Client: The target is a bacterial OmpA family protein, with this sequence: MPDAVTFASSSTSITKEGMEILDKIWSVLSEYPDHMIMVEGHTDDVQIAERFKNRYASNWELSSARAHAVVHYLAKKRGADPKRLSAIGCGEYQPIADNETPEGRKMNRRVVIAVRSER

The starting binder is a nanobody, numbered sequentially along its chain: QVQLQESGGGLVQAGGSLRLSCAASERTFSDYDMGWFRQGPGKEREFAAAIDAIDGSTYYADSVKGRFTISRDNDKNTVYLQMNSLKPDDTAVYYCAATEGGGTGDPSSYKYFDYWGQGTQVTVSS

Folding the sequences together gives this model.
Amino acid sequence: MPDAVTFASSSTSITKEGMEILDKIWSVLSEYPDHMIMVEGHTDDVQIAERFKNRYASNWELSSARAHAVVHYLAKKRGADPKRLSAIGCGEYQPIADNETPEGRKMNRRVVIAVRSER
Amino acid sequence: QVQLQESGGGLVQAGGSLRLSCAASERTFSDYDMGWFRQGPGKEREFAAAIDAIDGSTYYADSVKGRFTISRDNDKNTVYLQMNSLKPDDTAVYYCAATEGGGTGDPSSYKYFDYWGQGTQVTVSS
Repeated sequence: MPDAVTFASSSTSITKEGMEILDKIWSVLSEYPDHMIMVEGHTDDVQIAERFKNRYASNWELSSARAHAVVHYLAKKRGADPKRLSAIGCGEYQPIADNETPEGRKMNRRVVIAVRSER
Repeated sequence: QVQLQESGGGLVQAGGSLRLSCAASERTFSDYDMGWFRQGPGKEREFAAAIDAIDGSTYYADSVKGRFTISRDNDKNTVYLQMNSLKPDDTAVYYCAATEGGGTGDPSSYKYFDYWGQGTQVTVSS
């Protein structure tokens, strides 16, 4: 699923469509309470505007904030056990599509939920 | 999906003025950051001006500051670029650009904007 649906362009707010996707993922994850849930935030390669650098110094901070938004949603709105949750800011450096096109940048602006069995 | 159509280009003598318009098809136009970029002969597309959806802040390339003014009319779904004191170096195809507002990306980067018009030619004769 494209993470642009989960987040508005260059935003940390979860869209309605993103919440629907997260709810479907959570319905599966809640059936496996021993699995760890790793939330990875990602950005495209557009740099942070100067006026926002006090809030997000780089795409590292923006990607981390996106991951935190999903963690908070799962914990607070869906009751996920915080011991299962981790958030990772991956910055702009793990693209899955071409940052030179608008379509590719939209695909890169994403949150990935990875699941691991108990350590 | 936003469709953008520029108008108001043409031929003008150096020192003259033009006002470009860009009409948008989207009912929620007020939610979009809007920008103007230009591409001169044999040059890459470069930033000219942008206006923020949320607080209306405006941004200008150094080469146009004091001469160009971006503005918007949300009731008409239109963004304008008033170009004064035109120079031959301002000769370019001018493109309107839009993207959903609330973003933290640099509006001087063409990569920030998702939607683009077809462009309108401005030619400034000496």

Consultant: All structures and outcomes here are computed by a model, and none has been tested experimentally.

Client: What happens with binder edits tyrosine 59 to phenylalanine and glycine 102 to histidine?

Consultant: Tyr59 in CDR2 hydrogen-bonds to target Arg51, and Gly102 in CDR3 grazes target Ser10. Predicted affinity decreases, so the starting design remains the reference. The variant has no reliable pose; the missing hydroxyl or the added bulk could be responsible.

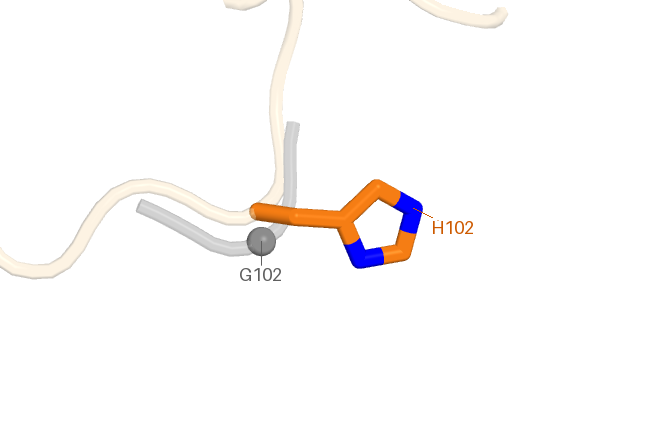
Glycine 102 to histidine, with no target residue near enough to draw; close-ups show old side chains gray, new ones orange and target residues blue. In every panel, a dashed line is a polar contact in that particular model; some don't hold up in repeat predictions, and the text doesn't count them.

Client: And tyrosine 59 to leucine, glycine 103 to glutamate and proline 107 to methionine?

Consultant: Besides Tyr59's bond, these positions offer only light contacts: Gly103 with target Ser9, Ser10 and Phe52, and Pro107 with target Ala49. Computed binding goes down sharply. The model cannot place this variant confidently, though glutamate may fit poorly where glycine lies against the target.

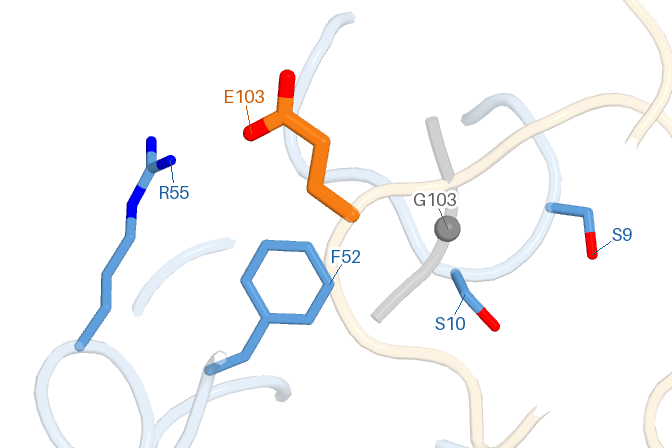
Glycine 103 to glutamate, laid onto the reference pose, with target Ser9, Ser10, Phe52 and Arg55.

Client: What about threonine 104 to tyrosine with serine 109 to aspartate?

Consultant: In CDR3, Thr104 makes backbone hydrogen bonds with target Ser10 and Ala49 and rests against target Phe52 and Tyr56; Ser109 has no stable contact. Predicted affinity increases greatly, and this variant becomes the reference.

Tyr104 keeps the Ala49 bond and aromatic neighbors, loses the Ser10 bond and reaches target Leu62. Asp109 brushes target Val46. Elsewhere, binder Asp106 settles against Ala49, while binder Tyr110 loses its hydrogen bond to target Glu100. The larger ring plausibly fills a hydrophobic pocket better, though the edits are not separated.

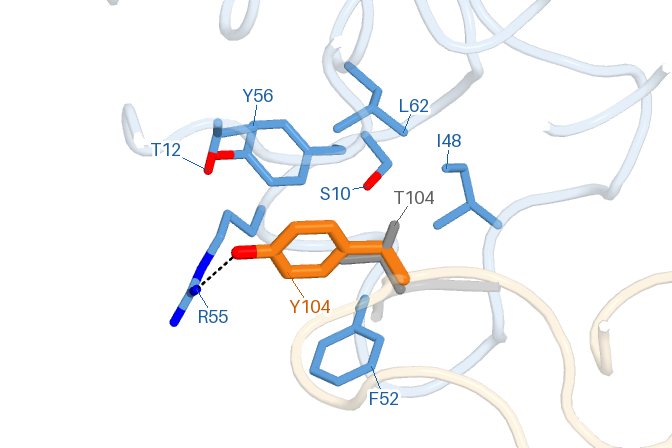
Threonine 104 to tyrosine, with target Ser10, Ile48, Phe52, Arg55, Tyr56 and Leu62.

Client: How about aspartate 31 to asparagine, isoleucine 54 to lysine and proline 107 to leucine?

Consultant: Asp31 in CDR1 and Ile54 in CDR2 make no steady contact, and Pro107 skims target Ala49. The variant outperforms in silico and is the new reference, carrying all three edits forward.

Asn31 and Lys54 still make no steady contact, while Leu107 grazes target Arg51. Binder Tyr104 and Gly105 gain packing and a backbone hydrogen bond, respectively, with target Ser10; binder Asp55 and Tyr59 lose their bonds to Arg51. Removing proline may let CDR3 settle differently, but the contacts don't clearly explain the gain.

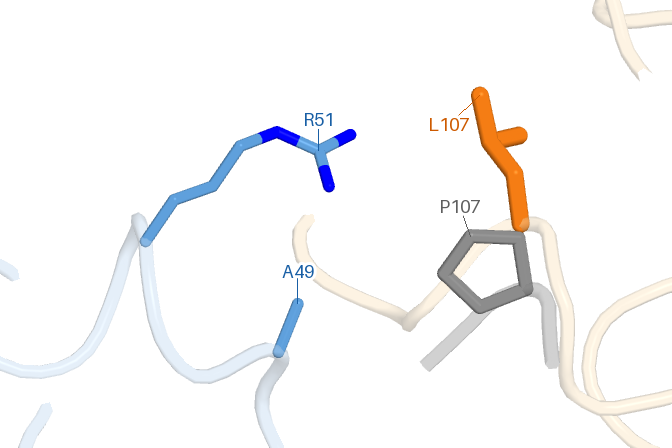
Proline 107 to leucine, with target Ala49 and Arg51.

Client: What do glutamate 100 to leucine, glycine 105 to valine and lysine 111 to serine do?

Consultant: Binder Glu100 lies against target Ala8, and Gly105 bonds to target Ser10. Lys111 forms salt bridges with target Asp45 and Glu100, and has packing and a backbone hydrogen bond with target Arg105. The calculation strongly disfavors this variant. No dependable pose emerges. Serine cannot replace those salt bridges, and valine may crowd the loop.

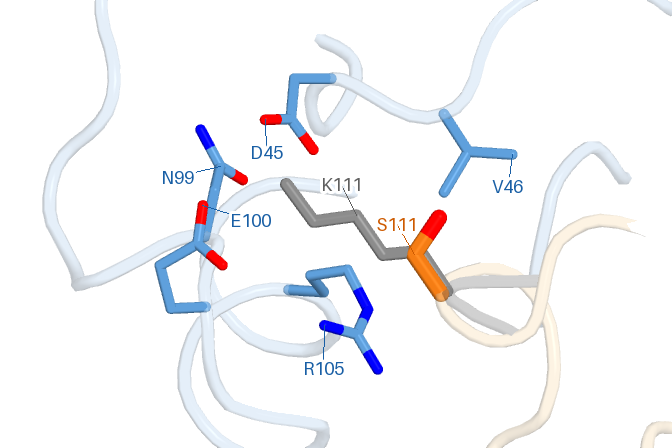
Lysine 111 to serine, laid onto the reference pose, with target Asp45, Val46, Asn99, Glu100 and Arg105.

Client: And tyrosine 104 to leucine with aspartate 109 to glutamate?

Consultant: In the reference, Tyr104 has backbone bonds with target Ser10 and Ala49 and nestles among target Ser10, Ile48, Phe52, Arg55 and Tyr56. Asp109 brushes target Val46 and Gln47. The pair is predicted to impair binding.

Leu104 keeps its backbone bonds but no longer packs against Ser10 or Arg55, and Glu109 has no lasting contact. Binder Gly105 loses its Ser10 bond, although binder Asp114 and Tyr115 gain contacts with target Lys106. Hydrophobicity without the ring's reach seems insufficient.

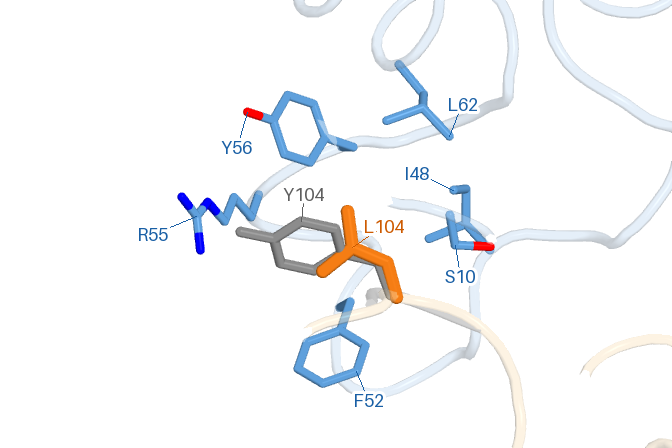
Tyrosine 104 to leucine, with target Ser10, Ile48, Phe52, Arg55, Tyr56 and Leu62.

Client: What of asparagine 31 to aspartate, tyrosine 104 to asparagine and lysine 111 to arginine?

Consultant: Asn31 has no steady partner, Tyr104 fills its pocket, and Lys111 bridges target Asp45 and Glu100. This variant underperforms in silico.

Asp31 remains unengaged. Asn104 adds hydrogen bonds to target Ser10 and Arg55 but packs less extensively. Arg111 keeps Asp45, loses Glu100 and brings its charge near the positive target Arg105. Reduced packing and poorer charge pairing could both contribute.

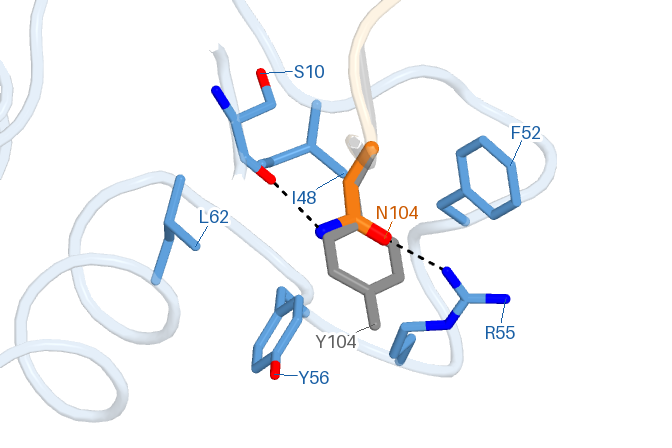
Tyrosine 104 to asparagine, with target Ser10, Ile48, Phe52, Arg55, Tyr56 and Leu62.

Client: Suppose we take glycine 103 to alanine and glycine 105 to aspartate?

Consultant: Gly103 lightly touches target Ser9, Ser10 and Phe52, and Gly105's backbone bonds to Ser10. Computed binding falls steeply, with no trustworthy pose. These glycines flank binder Tyr104 and may provide the room or backbone flexibility needed to seat it.

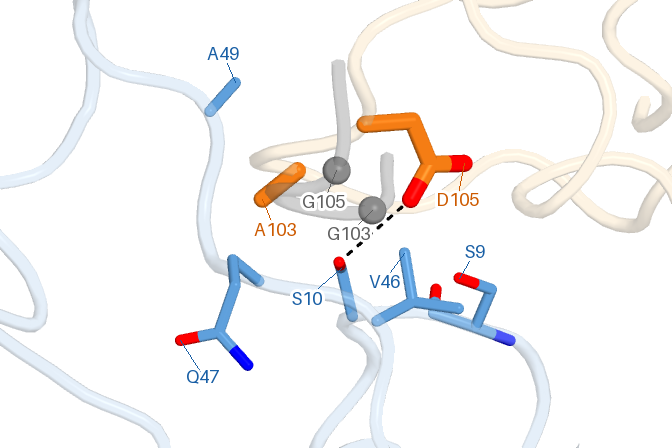
Glycine 105 to aspartate and glycine 103 to alanine, with target Ser9, Ser10, Val46, Gln47 and Ala49.

Client: What about tyrosine 59 to phenylalanine, glycine 105 to alanine and aspartate 106 to glutamate?

Consultant: Tyr59 now only grazes target Arg51, Gly105 bonds to target Ser10, and Asp106 rests on target Ala49. Predicted affinity is essentially unchanged, and the reference stays.

Phe59 and Ala105 preserve the old contacts. Glu106 keeps Ala49 and adds a salt bridge to Arg51 and a hydrogen bond to target Glu50's backbone. Binder Tyr104 gains a backbone bond to Ser10 but loses packing there and with target Arg55. Gains and losses may cancel, and a methyl group appears tolerable at 105.

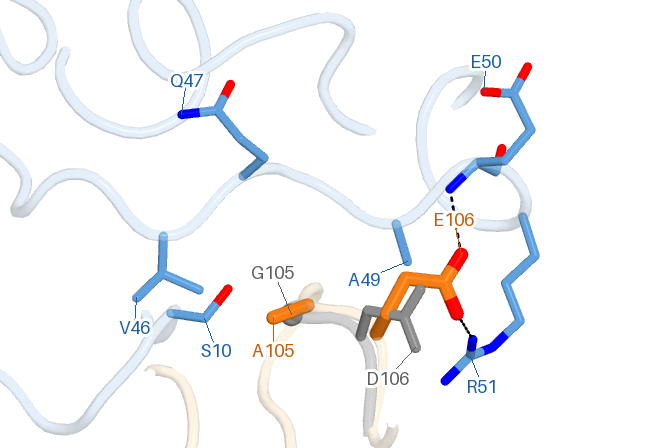
Glycine 105 to alanine and aspartate 106 to glutamate, with target Ser10, Ala49, Glu50 and Arg51.

Client: And glutamate 100 to phenylalanine with tyrosine 104 to aspartate?

Consultant: Binder Glu100 leans on target Ala8, and Tyr104 sits against target Ile48, Phe52 and Tyr56. Predicted affinity decreases greatly. The pose is uncertain, but burying a carboxylate among those side chains is probably costly, and Phe100 may add to the problem.

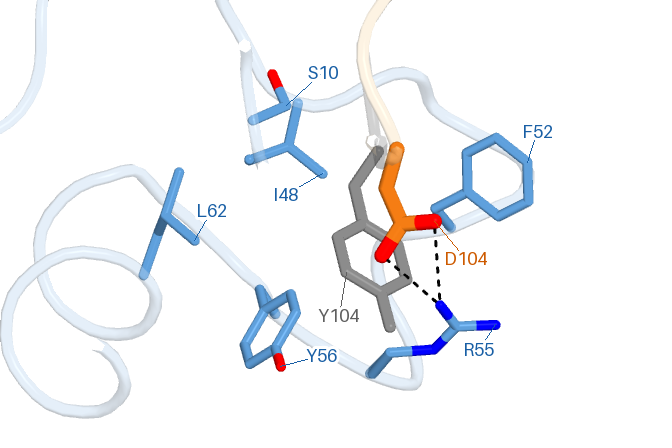
Tyrosine 104 to aspartate, with target Ser10, Ile48, Phe52, Arg55, Tyr56 and Leu62.

Client: How do lysine 111 to tyrosine and tyrosine 115 to tryptophan fare?

Consultant: Lys111 pairs with target Asp45 and Glu100, while Tyr115 just reaches target Lys106. The variant underperforms badly in silico and cannot be placed reliably. Losing the positive charge beside the acidic residues is a likely cause, though tryptophan's share is unknown.

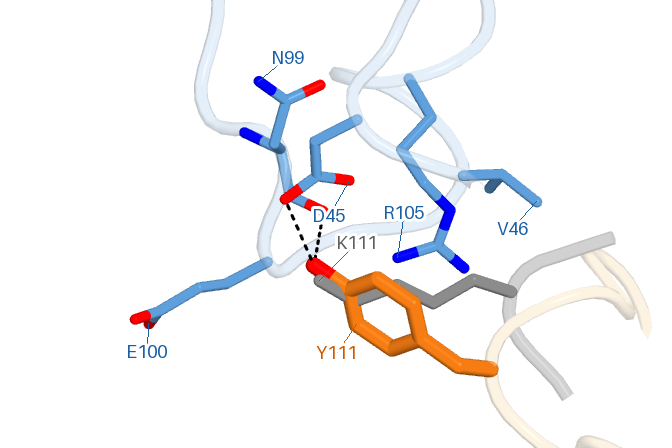
Lysine 111 to tyrosine, with target Asp45, Val46, Asn99, Glu100 and Arg105.

Client: What about tyrosine 59 to threonine, tyrosine 110 to serine and lysine 111 to arginine?

Consultant: Tyr59 skims target Arg51, Tyr110 skims target Glu100 and Arg105, and Lys111 holds its salt bridges. Computed binding goes down. Thr59 and Ser110 have no steady contacts, and Arg111 again keeps target Asp45 but misses Glu100. Lysine's compact charged tip may suit this site better.

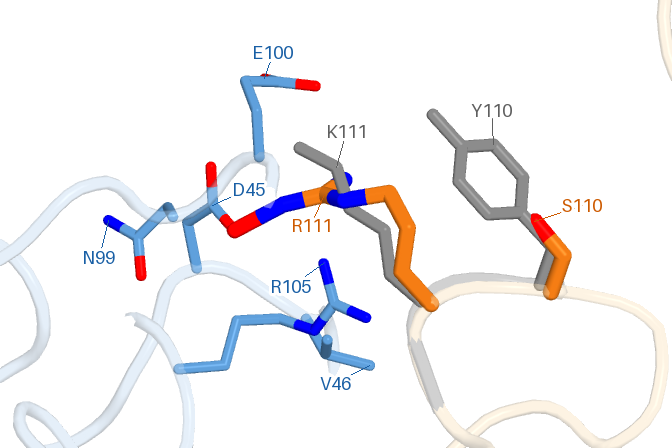
Lysine 111 to arginine and tyrosine 110 to serine, with target Asp45, Val46, Asn99, Glu100 and Arg105.

Client: And aspartate 52 to asparagine, tyrosine 104 to serine and aspartate 109 to serine?

Consultant: Asp52 in CDR2 grazes target Arg51, Tyr104 occupies the pocket, and Asp109 brushes target Val46 and Gln47. These edits are predicted to impair binding severely.

Asn52 still grazes Arg51, Ser109 loses contact, and binder Tyr59 regains its Arg51 bond. Ser104 retains its backbone bonds but packs only against target Phe52 and Tyr56, suggesting that those bonds cannot make up for an underfilled pocket.

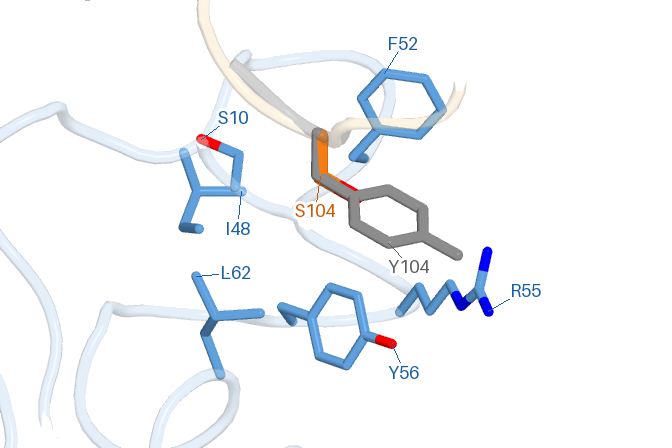
Tyrosine 104 to serine, with target Ser10, Ile48, Phe52, Arg55, Tyr56 and Leu62.

Client: What happens with tyrosine 59 to histidine, aspartate 106 to glutamate and aspartate 114 to serine?

Consultant: Tyr59 lightly touches target Arg51, Asp106 rests on target Ala49, and Asp114 forms a salt bridge with target Arg109. The calculation disfavors the variant.

His59 stays marginal, and Glu106 adds a bond to target Glu50's backbone without bridging to Arg51. Ser114 only brushes target Ser9, Pro102 and Arg109, so the lost salt bridge is the likeliest cost.

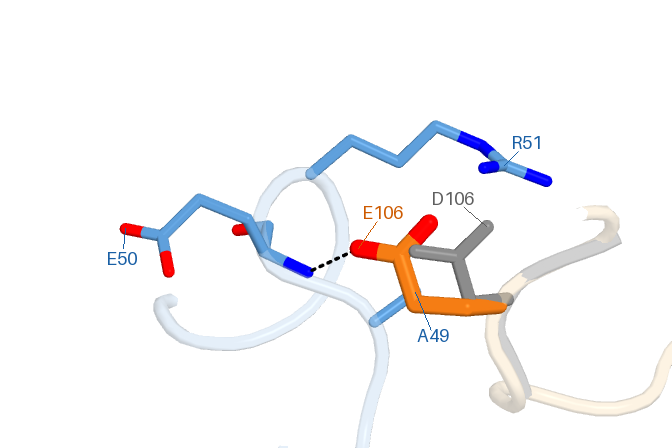
Aspartate 106 to glutamate, with target Ala49, Glu50 and Arg51.

Client: How about glycine 105 to arginine, tyrosine 112 to histidine and tyrosine 115 to lysine?

Consultant: Gly105 bonds to target Ser10, and Tyr115 grazes target Lys106. Tyr112 covers target Ser9, Ser10 and Val46, with a backbone bond to Ser9. Predicted affinity drops sharply, and no convincing pose remains. Arginine may be too bulky at 105, histidine offers less packing surface, and Lys115 could repel Lys106.

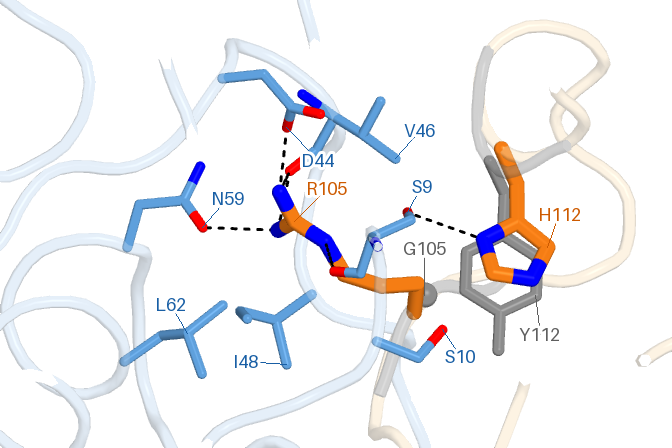
Glycine 105 to arginine and tyrosine 112 to histidine, with target Ser9, Ser10, Val46, Ile48 and Leu62.

Client: And glutamate 100 to glutamine, tyrosine 112 to histidine and aspartate 114 to serine?

Consultant: Binder Glu100 contacts target Ala8, Tyr112 covers target Ser9, Ser10 and Val46, and Asp114 pairs with target Arg109. Computed binding goes far down. Without a reliable pose, I can only infer that reduced packing and a missing salt bridge compound each other.

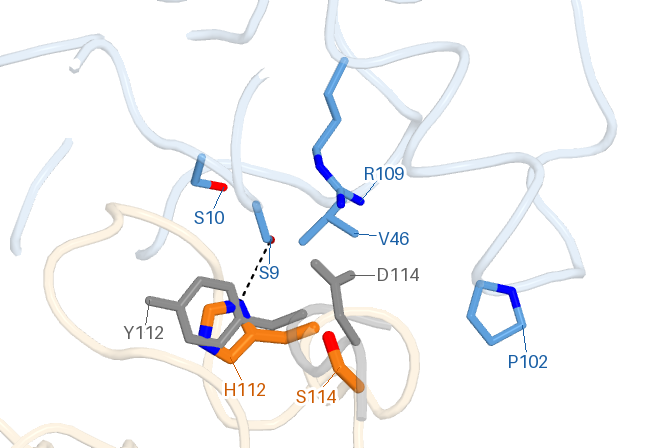
Tyrosine 112 to histidine and aspartate 114 to serine, with target Ser9, Ser10, Val46, Pro102 and Arg109.

Client: Which design comes out best?

Consultant: The reference carrying Asn31, Lys54, Tyr104, Leu107 and Asp109. It far outperforms the start in silico, with moderate confidence in its interface. Its sequence is: QVQLQESGGGLVQAGGSLRLSCAASERTFSNYDMGWFRQGPGKEREFAAAIDAKDGSTYYADSVKGRFTISRDNDKNTVYLQMNSLKPDDTAVYYCAATEGGGYGDLSDYKYFDYWGQGTQVTVSS

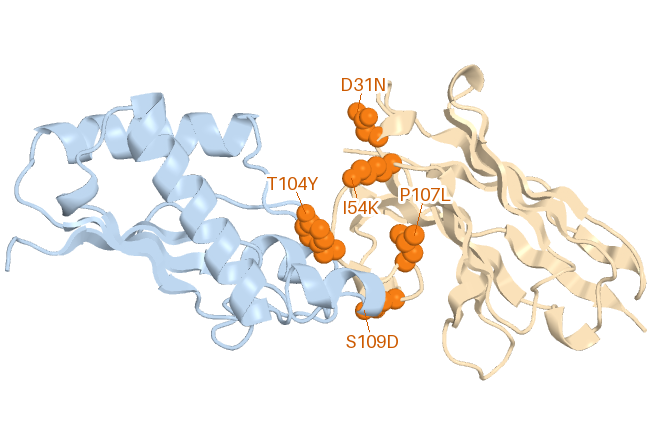
The final complex, with target pale blue, binder pale orange and side chains that differ from the start as orange spheres.

Client: What does this target want from a binder?

Consultant: The predictions favor an interface carried by CDR3. At binder position 104, they favor a large aromatic side chain against target Ile48, Phe52, Arg55 and Tyr56, with backbone bonds to target Ser10 and Ala49. Around it they favor glycine at 103, glycine or alanine at 105, and aspartate or perhaps glutamate at 106. Binder Lys111 matches target Asp45 and Glu100, Asp114 matches target Arg109, Tyr112 covers target Ser9, Ser10 and Val46, and binder Glu100 rests on target Ala8.

The calculations suggest avoiding smaller or charged residues at 104, anything beyond alanine's size at 105, and replacements at 100, 111, 112 or 114, even arginine for Lys111. CDR2's bonds to target Arg51 appear dispensable. Because every variant combines edits, each single-position preference remains an inference.